Scientist: The target is a RidA family protein from Gammaproteobacteria: MSSPEAHLPRGLNSCPKFLPVDLLIDQYITHRSNIRSRTMNATNIYVPGSGDFCKAIHACDAKRVGNHIFISGQVGVKWGQTMEDFEVLPTYEEQVRQTWLNIKNVLEAAGGAPKDIVQIEQFIVHSEAPDIPFADKVMKIFEIKRELLPDAIPTGSAMGVTHLALPGLMLEIQVEAVVSA

The starting minibinder is: MEKLIEVIEDGIKLVKSAIKMIEKFKNMIKSGKGSKEDVESTKFLIKKLIEWIKEDIKFLKPLIKALKKLL

Modelled complex:
Amino acid sequence: MSSPEAHLPRGLNSCPKFLPVDLLIDQYITHRSNIRSRTMNATNIYVPGSGDFCKAIHACDAKRVGNHIFISGQVGVKWGQTMEDFEVLPTYEEQVRQTWLNIKNVLEAAGGAPKDIVQIEQFIVHSEAPDIPFADKVMKIFEIKRELLPDAIPTGSAMGVTHLALPGLMLEIQVEAVVSA
Amino acid sequence: MEKLIEVIEDGIKLVKSAIKMIEKFKNMIKSGKGSKEDVESTKFLIKKLIEWIKEDIKFLKPLIKALKKLL
Repeated sequence: MSSPEAHLPRGLNSCPKFLPVDLLIDQYITHRSNIRSRTMNATNIYVPGSGDFCKAIHACDAKRVGNHIFISGQVGVKWGQTMEDFEVLPTYEEQVRQTWLNIKNVLEAAGGAPKDIVQIEQFIVHSEAPDIPFADKVMKIFEIKRELLPDAIPTGSAMGVTHLALPGLMLEIQVEAVVSA
Repeated sequence: MEKLIEVIEDGIKLVKSAIKMIEKFKNMIKSGKGSKEDVESTKFLIKKLIEWIKEDIKFLKPLIKALKKLL
């Protein structure tokens, strides 16, 4: 059936319910990636294990804006390759060590180095491992930082809190870094 | 076609991982460790994972339907 004539619309009246496969794939990938076309210099950083969990809760392991790196609070969890493959480590010292290793991992994935760390905030659940005096808990954080990240000489604060997001977490460290040009 | 199958497989793997993480969080609550606030925070994370799974499945369904039509 052709129109009486000769005008052109092959303008196809596509049913909205029959989207092209490529568009459906793009919609899913956009949904899964948490990416919004918002800022020109902002990049979300995701590392194995925690990254997929972060996506599921609409967060990221770090965000880089130009030369500035904002790192989500890191905790004493040893991550494997998938979001379910994690362990909350049993002792304060193990959690401190793993927290610094996690910070290093996320920082490097964002293109930074320990010397770029400018500020830390330390949140300590003193009621976890109460036999360790609070001052000794703070000192242990800096002792292990000096061992693992000797070039990191940040500003910061240390404070006690009543709880963190998961049972057994004894500390959380939030980090900001600035990469030199 | 190969791209469609790969995207669906990756999506299913991710949903499976999220379900396993929910199971792990439930076991952590059952262990009896942590304060009342720690348990409430963990329950909130479980709720968020469930919401995310539901949303992800909404996007996977059209892809699976498209794959069936290609067979």

Colleague: Every structure and effect here is a prediction, and none rests on binding measurements.

Scientist: What does L49->G do to the binder?

Colleague: It is predicted to destabilize the complex severely. L49, in the second helix, rests against target F53, and with glycine no reliable pose emerges. Losing a hydrophobic side chain and loosening the helix could both contribute. The starting design remains our template, the best so far.

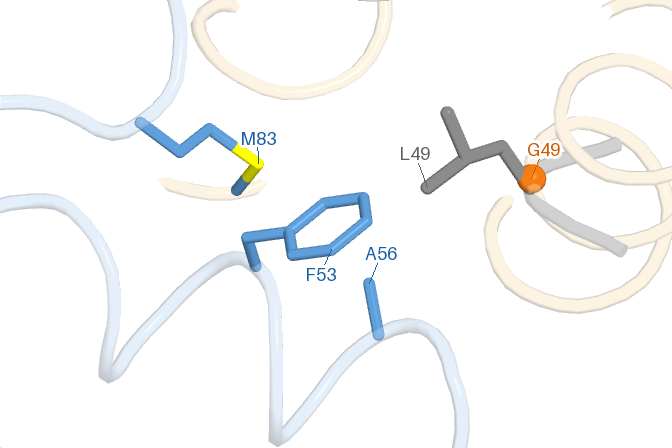
L49->G near target F53, A56 and M83, with the old side chain in gray, the new in orange and target residues in blue. Each close-up shows one of several predicted models, with close polar atoms joined by dashes; the text goes by what most predictions agree on, which may be fewer bonds.

Scientist: What about L45->F + W52->F, in the same helix?

Colleague: Predicted binding is stronger, and this variant becomes the template. L45 touches target F53 and L166, while F45 also reaches I57 and A165, probably filling that hydrophobic patch better. F52 keeps the tryptophan's contact with target A56 and adds K55. Either mutation could be responsible.

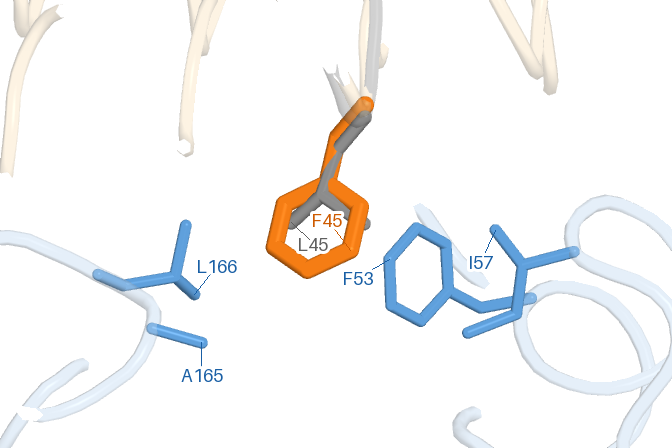
L45->F with target F53, I57, A165 and L166.

Scientist: And K24->T, in the first helix?

Colleague: Predicted affinity decreases, so lysine stays. K24 lies against target F86 and hydrogen-bonds to the backbone of E84 and F86. Threonine still touches F86 but loses those bonds, presumably because it is too short.

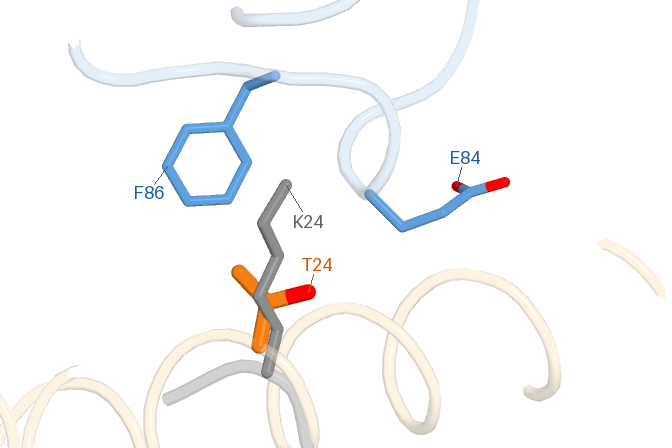
K24->T beside target E84 and F86.

Scientist: How does E37->Q + D38->I fare?

Colleague: It is predicted to bind more weakly, and the template stands. Near the start of the second helix, Q37 touches target H163 as glutamate does, and I38 extends the aspartate's contact with P167 to H163 and L166. Farther away, contacts shift: binder K3, L4 and L14 lose touch with target I25, V21 and R32, respectively, while others form. The added bulk may reseat the binder, though the mutations' effects cannot be separated.

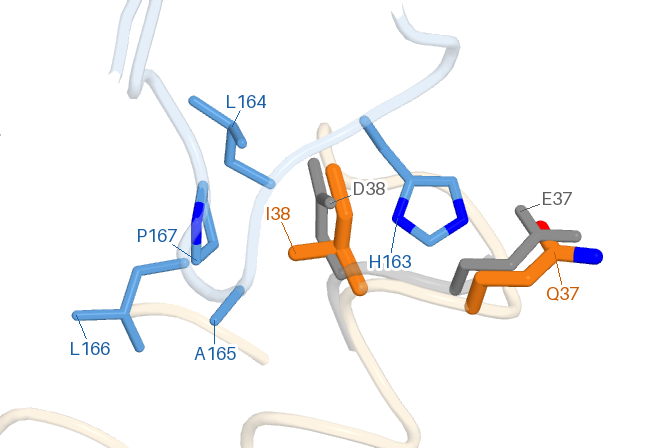
E37->Q + D38->I along target residues H163 to P167.

Scientist: What happens with D56->Q + F59->Y?

Colleague: The pair is predicted to stabilize the complex, and both enter the template. Later in the second helix, Q56 keeps the aspartate's hydrogen bond to target Y28 but packs less against it. Y59 meets target Q27, Y28 and H31, just as phenylalanine does. Binder E37 also gains a hydrogen bond to target H163. The local contacts offer no clear explanation.

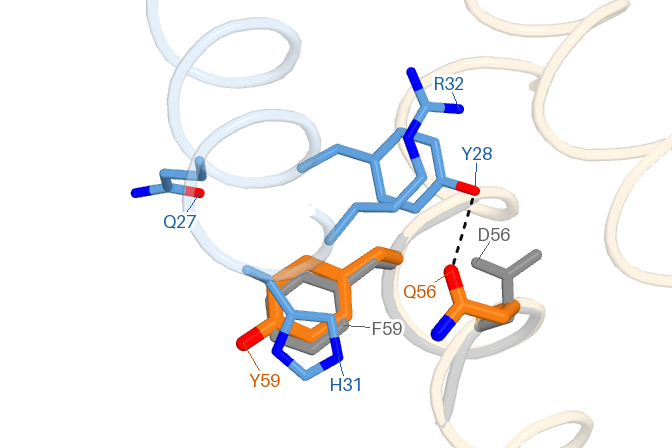
D56->Q + F59->Y with target Q27, Y28, H31 and R32.

Scientist: Back at position 24, what about K24->R?

Colleague: Predicted affinity is essentially unchanged, and lysine is retained. Arginine reproduces the packing on target F86 and the bonds to the E84 and F86 backbone. Together with threonine, this suggests the site needs a long hydrogen-bond donor.

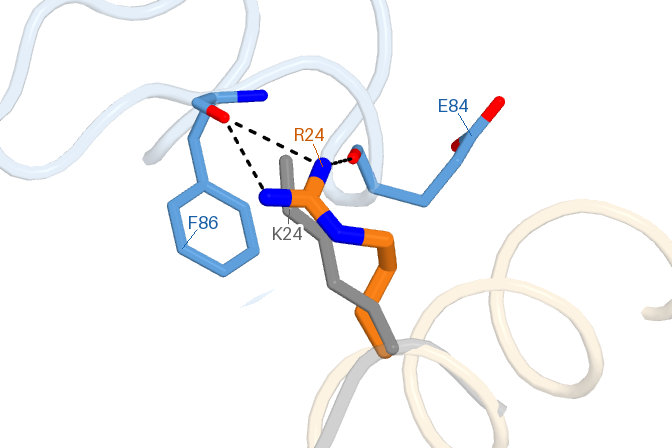
K24->R beside target E84 and F86.

Scientist: And P62->F, toward the end of the second helix?

Colleague: Predicted binding is weaker, so proline stays. P62 sits against target L24, which the larger phenylalanine only grazes. Binder S35 and E37 lose their hydrogen bonds to target H163, and binder D38 comes near the like-charged target E128. Proline may shape the helix in a way that seats the whole binder.

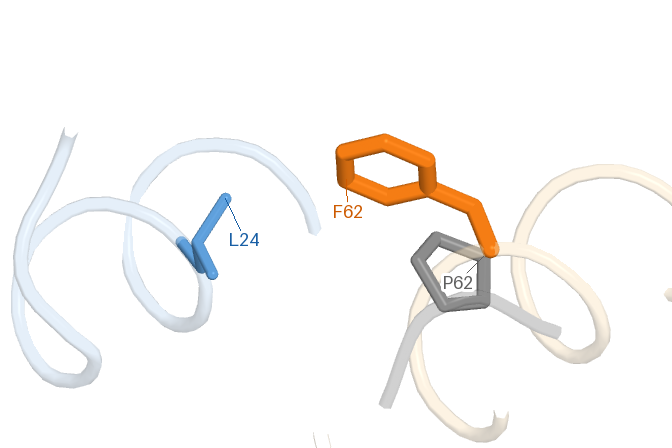
P62->F next to target L24.

Scientist: What does L60->E + L70->A do?

Colleague: It is predicted to destabilize the complex and is set aside. E60 trades leucine's packing on target Y28 for a hydrogen bond, which may not repay the cost of placing a charge there. Position 70 has no consistent target contact with either residue, but could affect the binder's fold.

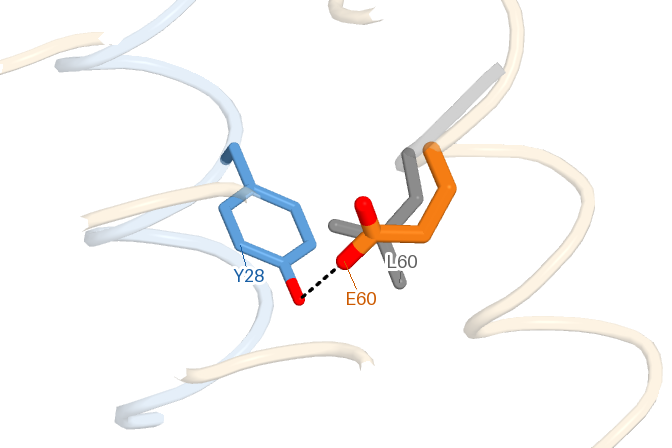
L60->E next to target Y28.

Scientist: How about D38->S on its own?

Colleague: Predicted affinity increases, and serine joins the template. Whereas aspartate just rests on target P167, serine also touches L166 and hydrogen-bonds to the L164 backbone. Binder M21 picks up target W79 too. A small, neutral donor seems to suit this loop, and it removes any repulsion from target E128.

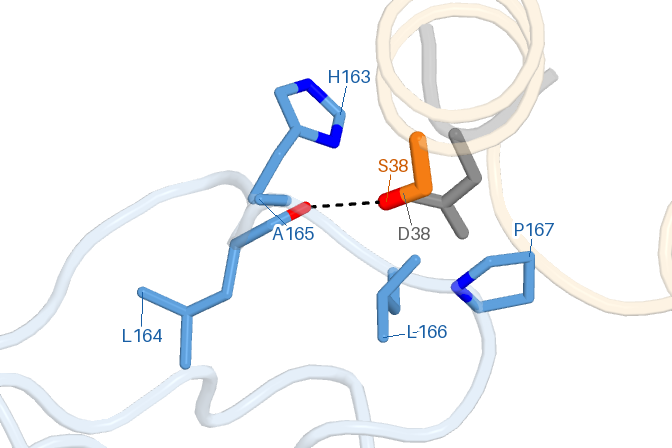
D38->S along target residues H163 to P167.

Scientist: What comes of K48->L + F52->L?

Colleague: This variant is predicted to bind more weakly, so neither is kept. In the second helix, L48 packs against target I57, which lysine only brushes, but L52 retains A56 and loses K55. Binder L60 also leaves target Y28, although binder D10 gains polar contacts with Y28 and R32. The missing ring at 52 is one possible cause.

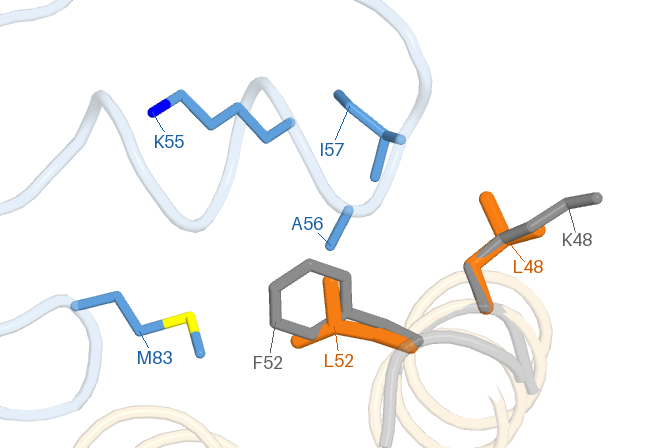
K48->L + F52->L with target K55, A56, I57 and M83.

Scientist: And A18->F + S41->A, one in each helix?

Colleague: Predicted binding is far weaker, and the template is unchanged. A18 touches target M83, and F18 reaches D52 and A56 as well, perhaps crowding a tight space. A41 still touches target A165 but lacks the hydroxyl that bonds to its backbone. Either could account for the drop.

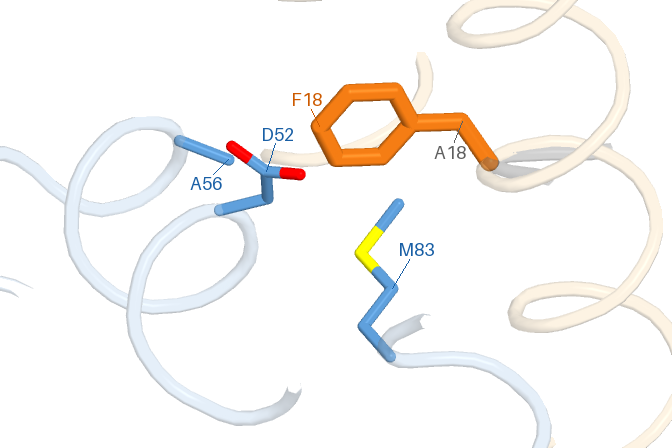
A18->F with target D52, A56 and M83.

Scientist: What about K33->F + G34->Y, in the loop between the helices?

Colleague: Predicted affinity decreases, so the original loop stays. K33 and G34 both skim target P167. F33 finds no lasting partner, while Y34 lies against target P167 and G168. However, binder S38 and T42 lose target L166, and binder M21 loses W79. The turn may depend on glycine's flexibility.

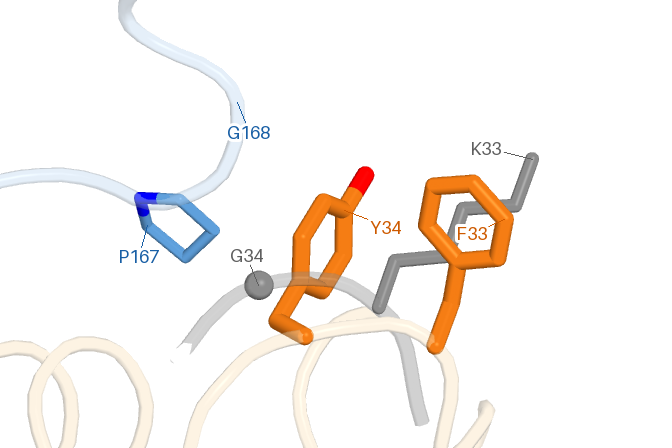
K33->F + G34->Y near target P167 and G168.

Scientist: Does F45->Y change anything?

Colleague: The complex is predicted to be about as stable, and phenylalanine remains. Both rings contact target F53, I57, A165 and L166, so the hydroxyl appears tolerated without adding anything.

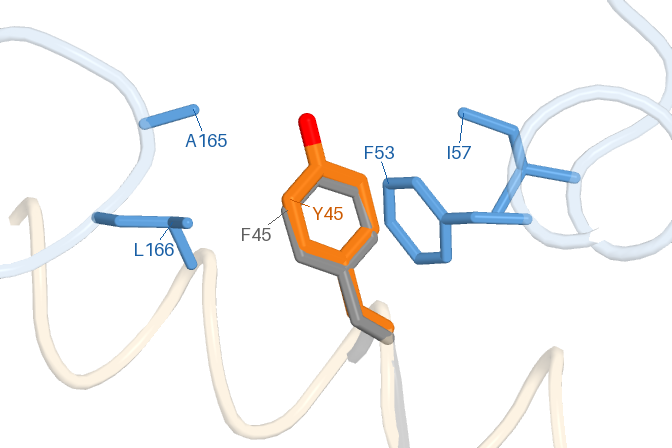
F45->Y with target F53, I57, A165 and L166.

Scientist: And S17->A + E37->N?

Colleague: Predicted binding is much the same, so we keep the template. In the first helix, S17 touches target M83 and hydrogen-bonds to E84, whereas alanine scarcely reaches either. N37 stays against target H163 without glutamate's hydrogen bond. Those bonds seem dispensable, unless opposing effects cancel.

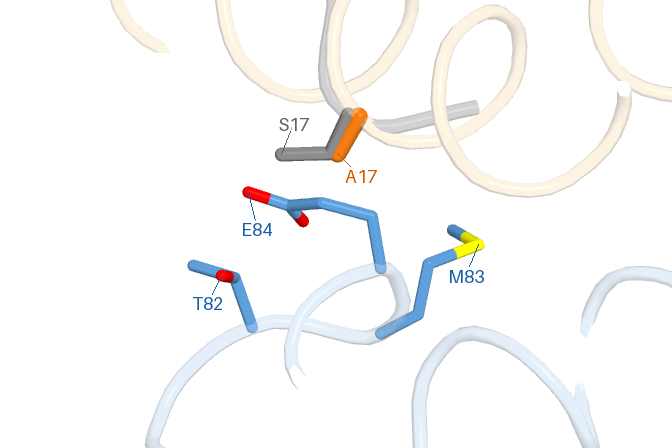
S17->A beside target T82, M83 and E84.

Scientist: What does K3->R do, near the binder's N-terminus?

Colleague: Predicted affinity holds about steady, and lysine stays. Arginine keeps the contact with target I25 and adds salt bridges to D22 and D26. At the interface's edge, water probably competes well with such pairings.

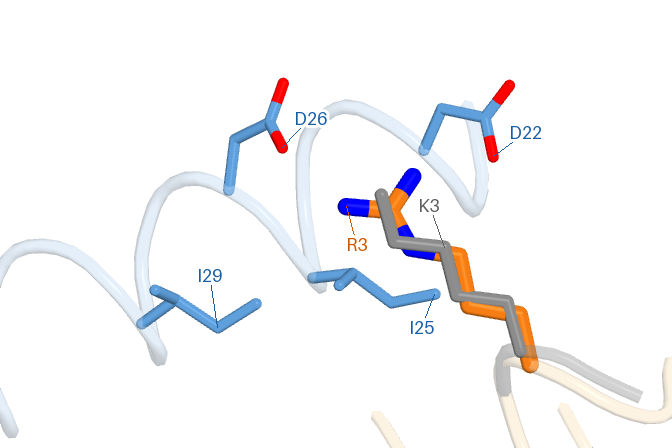
K3->R with target D22, I25, D26 and I29.

Scientist: How does L14->D + F52->N turn out?

Colleague: It is predicted to destabilize the complex and is not adopted. L14, in the first helix, packs against target R32 and D52. Aspartate forms a salt bridge with R32 but sits near the negative D52. N52 keeps target A56 and, like leucine, loses K55. Binder K24 and Q56 also lose hydrogen bonds to target E84 and Y28, respectively. Repulsion and lost packing are both plausible causes.

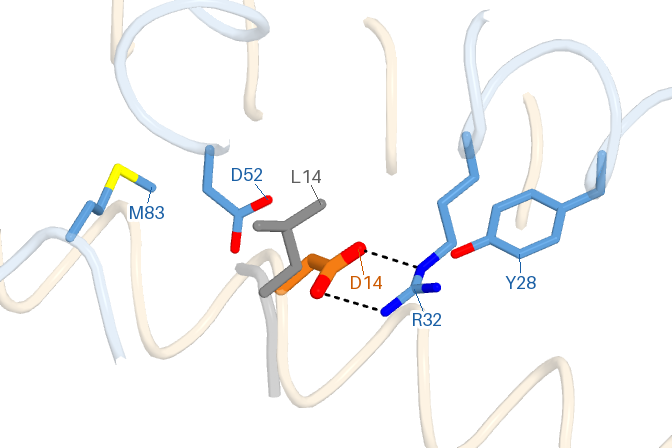
L14->D with target Y28, R32, D52 and M83.

Scientist: Which design is best overall?

Colleague: The one with D38->S + L45->F + W52->F + D56->Q + F59->Y. It is predicted to bind far more tightly than the starting design, with a confidently modelled interface.

Its sequence is: MEKLIEVIEDGIKLVKSAIKMIEKFKNMIKSGKGSKESVESTKFFIKKLIEFIKEQIKYLKPLIKALKKLL

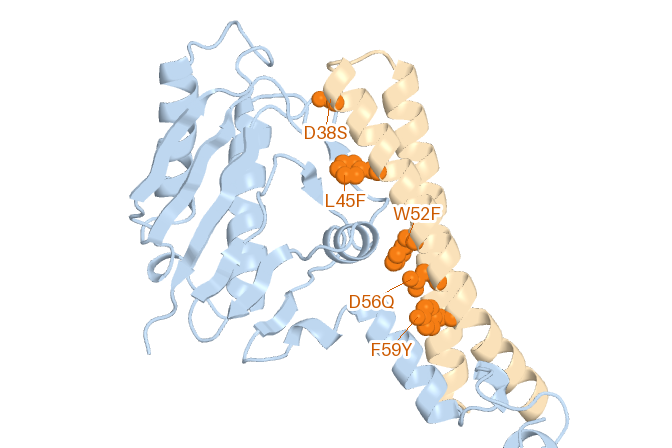
The final complex, with the target in pale blue, the binder in pale orange and side chains that differ from the start as orange spheres.

Scientist: So what does this target want from a binder?

Colleague: The predictions favor hydrophobic cover around target F53, F86 and L166, supplied by binder M21, F25 and an aromatic ring at 45. They also favor leucine over glycine at 49, and phenylalanine at 52, against target K55 and A56. Target L24, Y28 and H31 are covered by binder Y59, L60, P62 and L63, with Q56 hydrogen-bonding to Y28.

The target's loops offer backbone hydrogen bonds, best met in these models by lysine or arginine at binder position 24 and serine at 38 and probably 41.

The predictions argue against a short residue at 24 or phenylalanine at 62. Less certainly, since these changes come in pairs, they disfavor bulk at 18, 38 or in the binder's loop, and acids at 14 or 60. Extra contacts alone, even salt bridges, do not reliably strengthen predicted binding.